Mutations in a nanobody against a BolA-family protein

The target is a BolA-family transcriptional regulator from Roseibium hamelinense. The site comprises the end of a helix near the N-terminus, the loop and strand that follow it, a short helical stretch and a loop near the C-terminus. All structures and binding effects described here are computed, and none has been tested experimentally.

Target sequence: MSVKKTIETKLQEQFAPVHLNVIDESENHRGHGGWREGGETHFRVQIASTAFDGMSRVNRHRAINDVLAQELQDGVHALAIEARSPDEPDTRIR

Starting nanobody sequence: EVQLVESGGGLVQPGGSLRLSCAASGYTISKLAVGWYRQAPGKGREFVAAIDNRGRTNYADSVKGRFTISRDNSKNTVYLQMNSLRAEDTAVYYCAALIPGRPGASYWGQGTQVTVSS

Residues are numbered sequentially along each chain, without an antibody numbering scheme. Initially, the nanobody's framework meets the target's helix at Gln12 and Glu13. CDR2 contacts target Val18, Pro86 and Asp87, while CDR3 lies against target Phe15, Ala16, Thr50 and Ala51. Each candidate is made from, and compared with, the best design so far, called the template. Mutations always refer to the nanobody.

(1) Gly104Ser, in CDR3, has no predicted effect on affinity. Serine, like glycine, only grazes target Gln14, so the added hydroxyl appears to have little to do. Neighboring binder Pro103 gains a backbone hydrogen bond to Gln14 without evident benefit. The starting design remains the template.

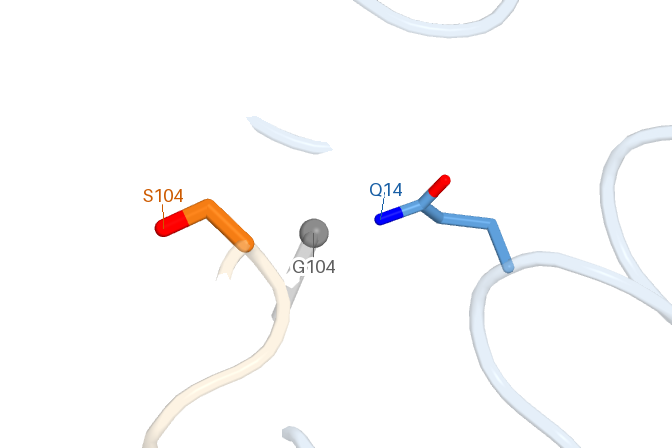
Gly104Ser near target Gln14, with the old side chain in gray, the new one in orange and target residues in blue. These views use one predicted model apiece and draw its polar contacts as dashes; the text counts only contacts that most of the models share.

(2) Against the template, the combination of Asp52Glu in CDR2 with Pro100Phe, Gly101Tyr and Gly104Ala in CDR3 likely loses heavily on binding. In the template, binder Asp52 rests on target Val18, binder Pro100 rests on target Thr50, and binder Gly101 forms backbone hydrogen bonds with target Thr50 and Ala51. The candidate has no reliable pose. Aromatic rings may crowd this closely fitted turn, but no single mutation can be blamed. None is kept.

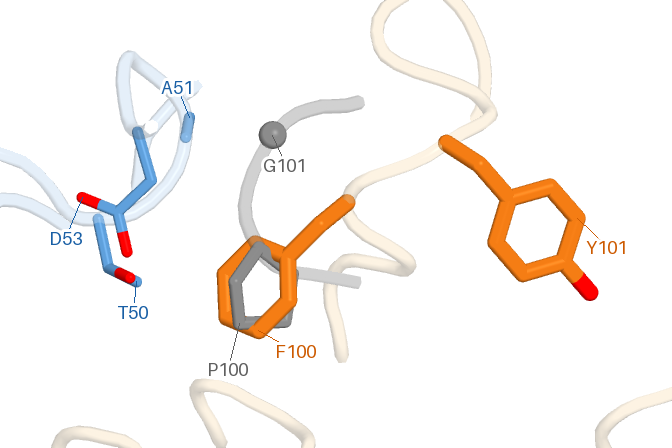
Pro100Phe and Gly101Tyr laid onto the template's pose, with target Thr50, Ala51 and Asp53.

(3) Following Leu98Val in CDR3, the nanobody is expected to bind about as tightly as the template. Leucine lies against target Phe15, Ala16 and Ala51, and the shorter valine keeps Phe15 and Ala16 but no longer reaches Ala51. A compact aliphatic side chain seems sufficient for this nonpolar patch. The template is unchanged.

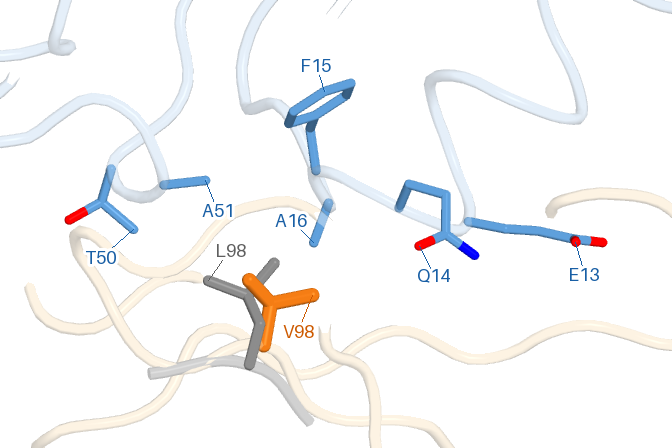
Leu98Val with target Phe15, Ala16, Ala51 and nearby residues.

(4) Ala33Asn in CDR1 with Ser106Ala in CDR3 is predicted to be favorable for binding. Binder Ala33 only brushes target Thr50, whereas asparagine lies against it and forms a hydrogen bond, a natural pairing of an amide with a polar residue. Binder Ser106 has no stable contact, but Ala106 makes a backbone-to-backbone hydrogen bond with target Gln14.

The pose also shifts. Framework Tyr37 leaves target Glu13 and engages Ala16, framework Phe47 moves from target Gln12 to Val18, and framework Arg45 loses its salt bridge to target Glu13. The gain cannot be divided between the two mutations, and both enter the new template.

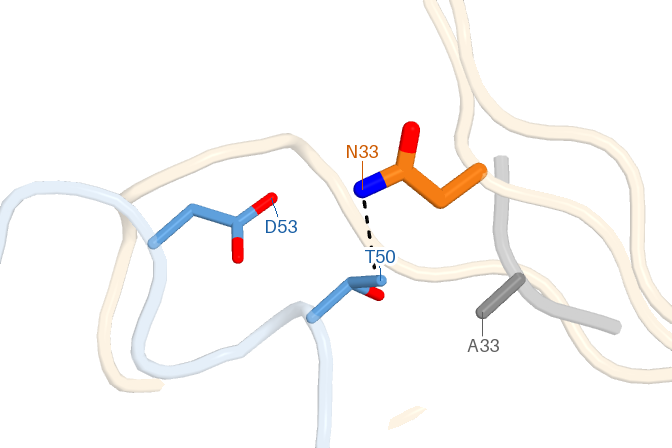
Ala33Asn with target Thr50 and Asp53.

(5) The Asn58Met variant should bind more tightly than the template, according to the prediction. In the shifted pose, this CDR2 asparagine makes only glancing contact with target Pro86, while methionine settles against it. A flexible, nonpolar side chain suits the proline ring, which probably explains the gain. Met58 is carried forward.

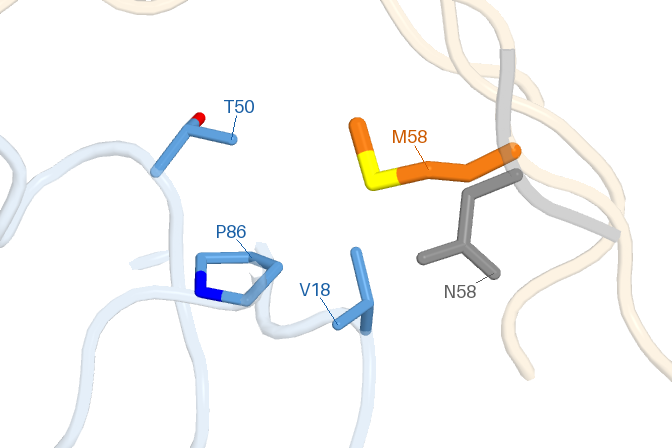
Asn58Met with target Val18, Thr50 and Pro86.

(6) For Arg56Lys in CDR2 with Arg102Val, Pro103Phe and Ala105Tyr in CDR3, predicted affinity declines. Lysine preserves the salt bridge from binder position 56 to target Asp87, and binder Arg54 adds another. Position 102 stays out of steady contact. Phe103 reaches target Ala63, which the proline does not, and Tyr105 lies against target Gln14, which the alanine only skims. These added contacts do not explain the decline. The template stands.

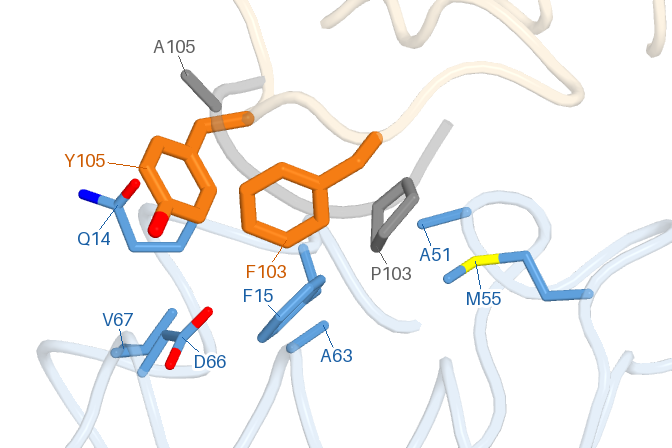
Pro103Phe and Ala105Tyr with target Gln14, Ala63 and surrounding residues.

(7) Compared with the template, the CDR3 set Ala96Val, Gly101Val, Gly104Ser and Ala106Gly likely weakens binding. Val96 makes fuller contact with target Ala16, and Gly106 extends the backbone hydrogen bonding from target Gln14 to Glu13. Little changes at positions 101 and 104. Framework Tyr37 gains contact with target Pro17, but binder Asn33 loses its packing on target Thr50, and binder Trp108 leaves target Ala16. Binder Asp52 also approaches the like-charged target Asp53. The lost packing and repulsion may outweigh the gains, and the set is discarded.

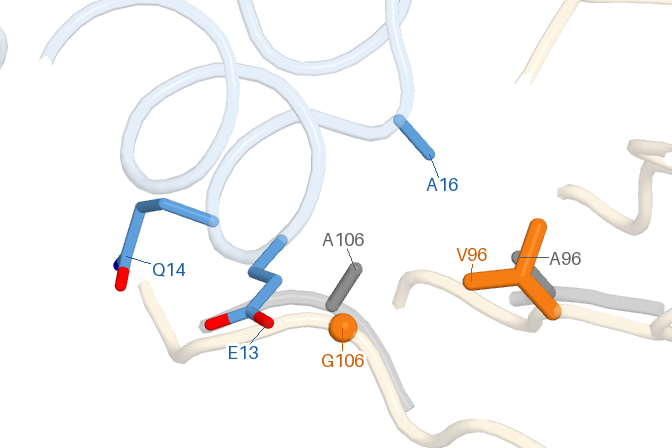
Ala106Gly and Ala96Val with target Glu13, Gln14 and Ala16.

(8) Following Arg56Asn in CDR2 and Ala106Gly in CDR3, the nanobody is expected to bind far less tightly. In the template, binder Arg56 forms a salt bridge with target Asp87, and binder Ala106 bonds to the backbone of target Gln14. The candidate has no dependable pose. Neutral asparagine cannot supply the charge pair, and glycine may loosen the loop, but either explanation is tentative. Neither mutation is retained.

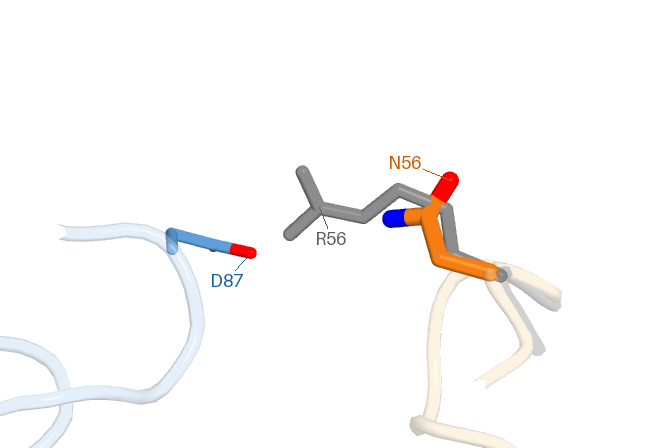
Arg56Asn laid onto the template's pose, with target Asp87.

(9) Ala96Gly with Leu98Tyr, both in CDR3, is predicted to be strongly unfavorable for binding. Glycine gives up the alanine's light touch on target Ala16. Tyrosine rests on target Ala51, as leucine does in this template, so its extra bulk brings no new partner. Binder Asp52 again comes close to target Asp53. Poor accommodation of the ring and charge repulsion are both plausible causes. The template is kept.

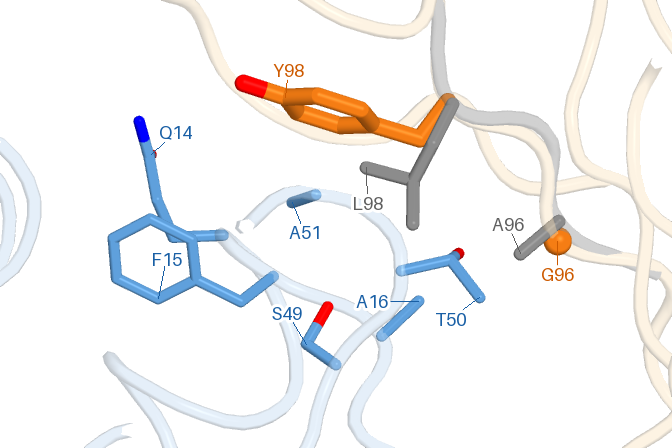
Leu98Tyr and Ala96Gly with target Ala16, Ala51 and adjacent residues.

(10) The Leu98Pro variant should, by prediction, bind much less tightly than the template. The leucine that rests on target Ala51 is removed, and no trustworthy pose emerges. Proline restricts the backbone and lacks an amide hydrogen, which may disturb CDR3 in this particular sequence and pose. The template keeps Leu98.

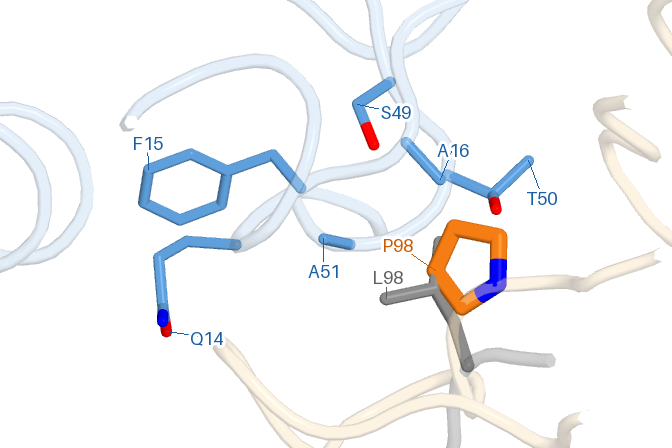
Leu98Pro with target Ala16, Thr50, Ala51 and their neighbors.

(11) With Ala105Thr and Ala106Tyr in CDR3, predicted affinity falls sharply. Position 105 remains at the edge of target Gln14. Tyr106 lies against target Phe15 and Ala16 and hydrogen-bonds to target Thr50, but the alanine's backbone bond to Gln14 is gone. The new side-chain contacts apparently do not compensate for that main-chain pairing. Both mutations are dropped.

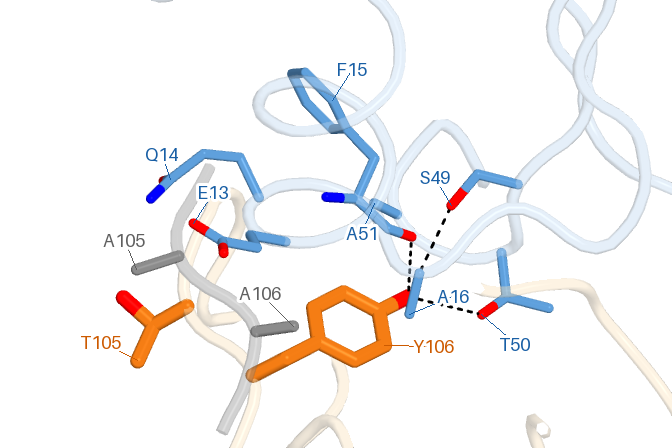
Ala106Tyr and Ala105Thr with target Gln14, Phe15, Ala16 and Thr50.

(12) Against the template, Pro103Met in CDR3 likely ties on binding. The proline has no lasting contact, whereas methionine reaches target Met55, and binder Ala105 settles onto target Gln14. The two methionines are chemically compatible, but their contact may be too peripheral to matter. The template does not change.

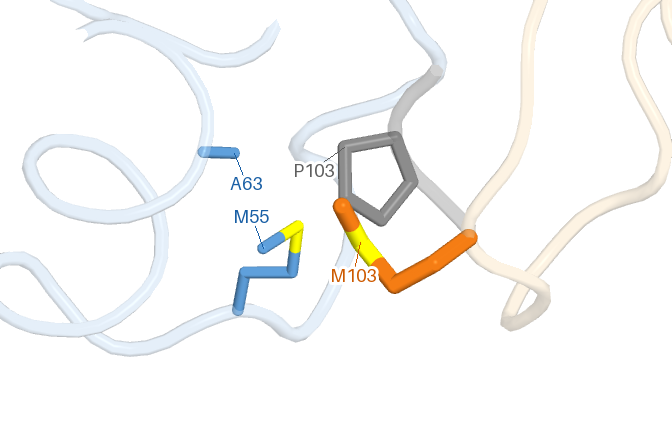
Pro103Met with target Met55 and Ala63, the old binder laid onto the new pose.

(13) Following Gly104Tyr and Ala106Tyr in CDR3, the nanobody is expected to bind much more weakly. Tyr104, like the glycine, scarcely reaches target Gln14. Tyr106 again trades the backbone bond with Gln14 for contact with target Phe15 and Ala16. The parallel with candidate 11 suggests that position 106 tolerates a large ring poorly, although Ala106Tyr is not tested alone. The candidate is set aside.

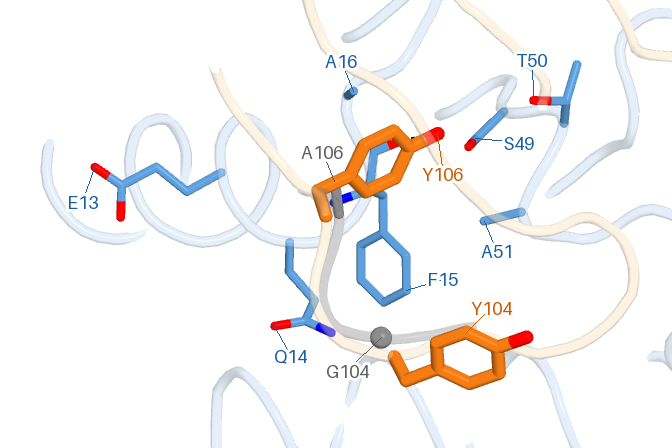
Ala106Tyr and Gly104Tyr with target Gln14, Phe15, Ala16 and nearby residues.

(14) Arg102Tyr in CDR3 is predicted to be neutral for binding. Neither side chain holds a steady contact with the target, which is probably why exchanging a positive charge for an aromatic ring matters so little. Arg102 stays in the template.

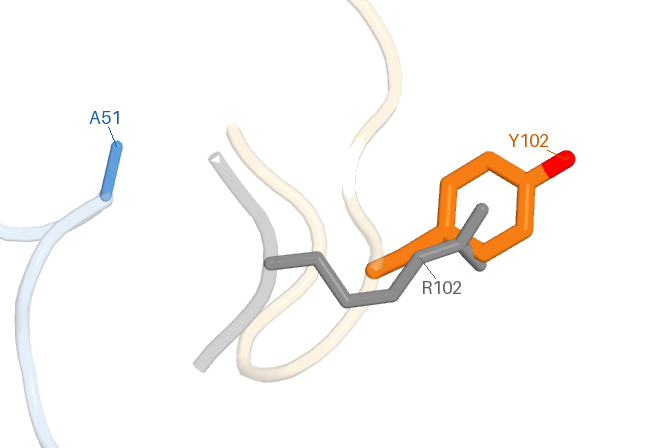
Arg102Tyr with target Ala51.

(15) The Leu98Phe variant should bind far less tightly than the template in the model. Leucine contacts target Ala51, but phenylalanine lies against target Gln14 and Ala16 instead, and framework Trp108 loses its packing on target Glu13. This single mutation, consistent with candidate 9, suggests that an aromatic ring at position 98 disrupts the fit around it. It is not adopted.

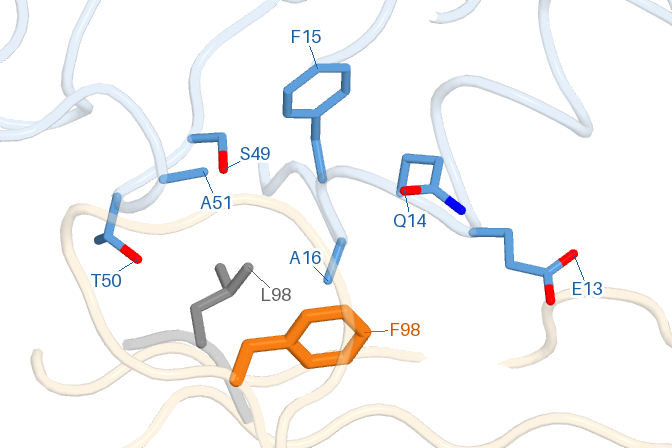
Leu98Phe with target Glu13, Gln14, Ala16 and Ala51.

(16) For Arg56Asp and Met58Asn in CDR2 with Leu98Pro and Ile99Arg in CDR3, predicted affinity improves. The pose shifts, and Asp56 has no steady contact in place of the arginine's salt bridge to target Asp87. The restored Asn58 exchanges methionine's contact with target Pro86 for a hydrogen bond to the backbone of target Val18 and packing against His19. Pro98 rests on target Thr50 as well as Ala51. Arg99 just reaches Ala51, where isoleucine has no stable contact.

Binder Asn33 gains packing on target Val18 and hydrogen bonds involving the main chain with target Ala16 and Thr50, while framework Tyr37 and Phe47 release Ala16 and Val18, respectively. Since Leu98Pro alone is strongly unfavorable and Asn58 earlier gives way to methionine, the benefit probably depends on the combination and its new pose. All four mutations enter the template.

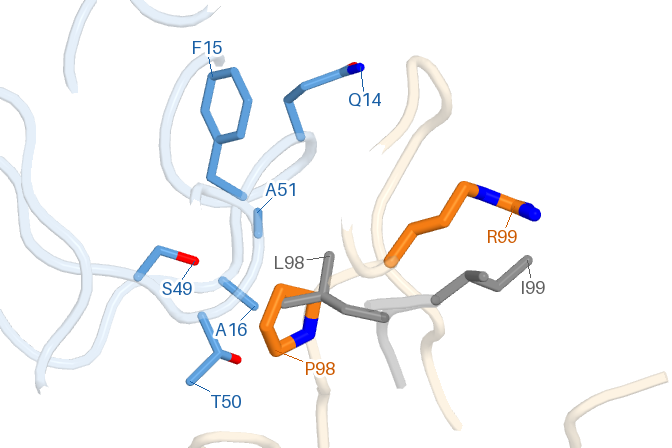
Leu98Pro and Ile99Arg with target Thr50, Ala51 and neighboring residues.

(17) Against this template, Arg54Pro with Asn58Trp, both in CDR2, likely loses by a wide margin on binding. Binder Arg54 hydrogen-bonds to the backbone of target Pro86 and lies against Asp87, and proline does neither. Trp58 contacts target Pro86 in place of the asparagine's interactions with Val18 and His19. The pose shifts again: framework Tyr37 returns to target Ala16 and framework Arg45 bonds to target Gln12, but binder Asn33 loses the contacts it gains in candidate 16. Dismantling this polar network probably accounts for the loss. The template is retained.

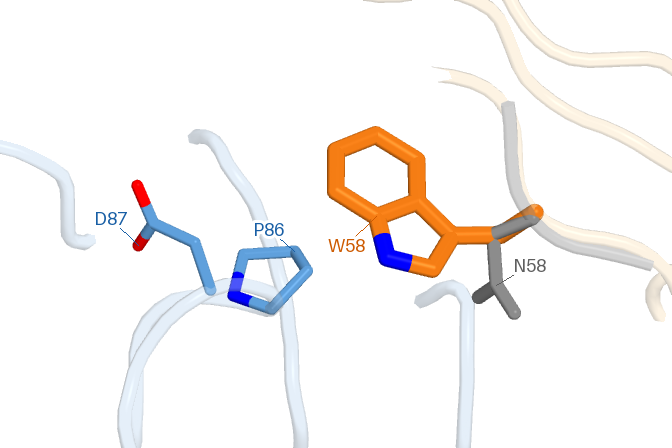
Asn58Trp with target Pro86 and Asp87, the old binder laid onto the new pose.

The best design is candidate 16, which has a confidently modeled interface and is predicted to bind far better than the starting nanobody. Its net mutations are Ala33Asn, Arg56Asp, Leu98Pro, Ile99Arg and Ser106Ala.

Final nanobody sequence: EVQLVESGGGLVQPGGSLRLSCAASGYTISKLNVGWYRQAPGKGREFVAAIDNRGDTNYADSVKGRFTISRDNSKNTVYLQMNSLRAEDTAVYYCAAPRPGRPGAAYWGQGTQVTVSS

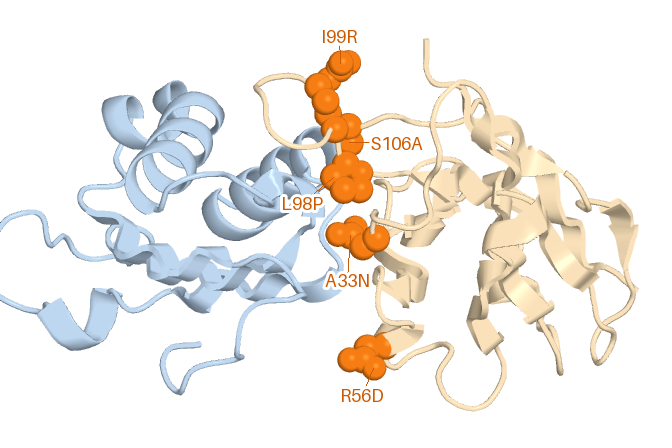
The final complex, with the target in pale blue, the nanobody in pale orange and side chains that differ from the start as orange spheres.

For this target, the predictions favor compact residues that hydrogen-bond to its exposed backbone. Binder Asn33 is central, linking target Ala16, Val18 and Thr50, and binder Asn58 pairs with the Val18 backbone. Alanine at binder position 106 suits main-chain pairing with target Glu13 and Gln14, supported by binder Gly104, Tyr37 and Trp108 along the same helix. At target Pro86 and Asp87, the favored arrangement uses hydrogen-bond donors, binder Asn53 and Arg54, with binder Asp52 lying against Pro86 and Val18. A salt bridge from position 56 is dispensable in this pose.

Position 98 favors a modest nonpolar side chain near target Ala51, with proline succeeding only alongside its accompanying mutations. Position 58 likewise depends on the pose, with methionine preferred in the earlier one. The predictions argue against aromatic rings at positions 98 and 106 and, more tentatively, against bringing binder Asp52 close to target Asp53. The single substitutions at positions 102, 103 and 104 offer no predicted gain.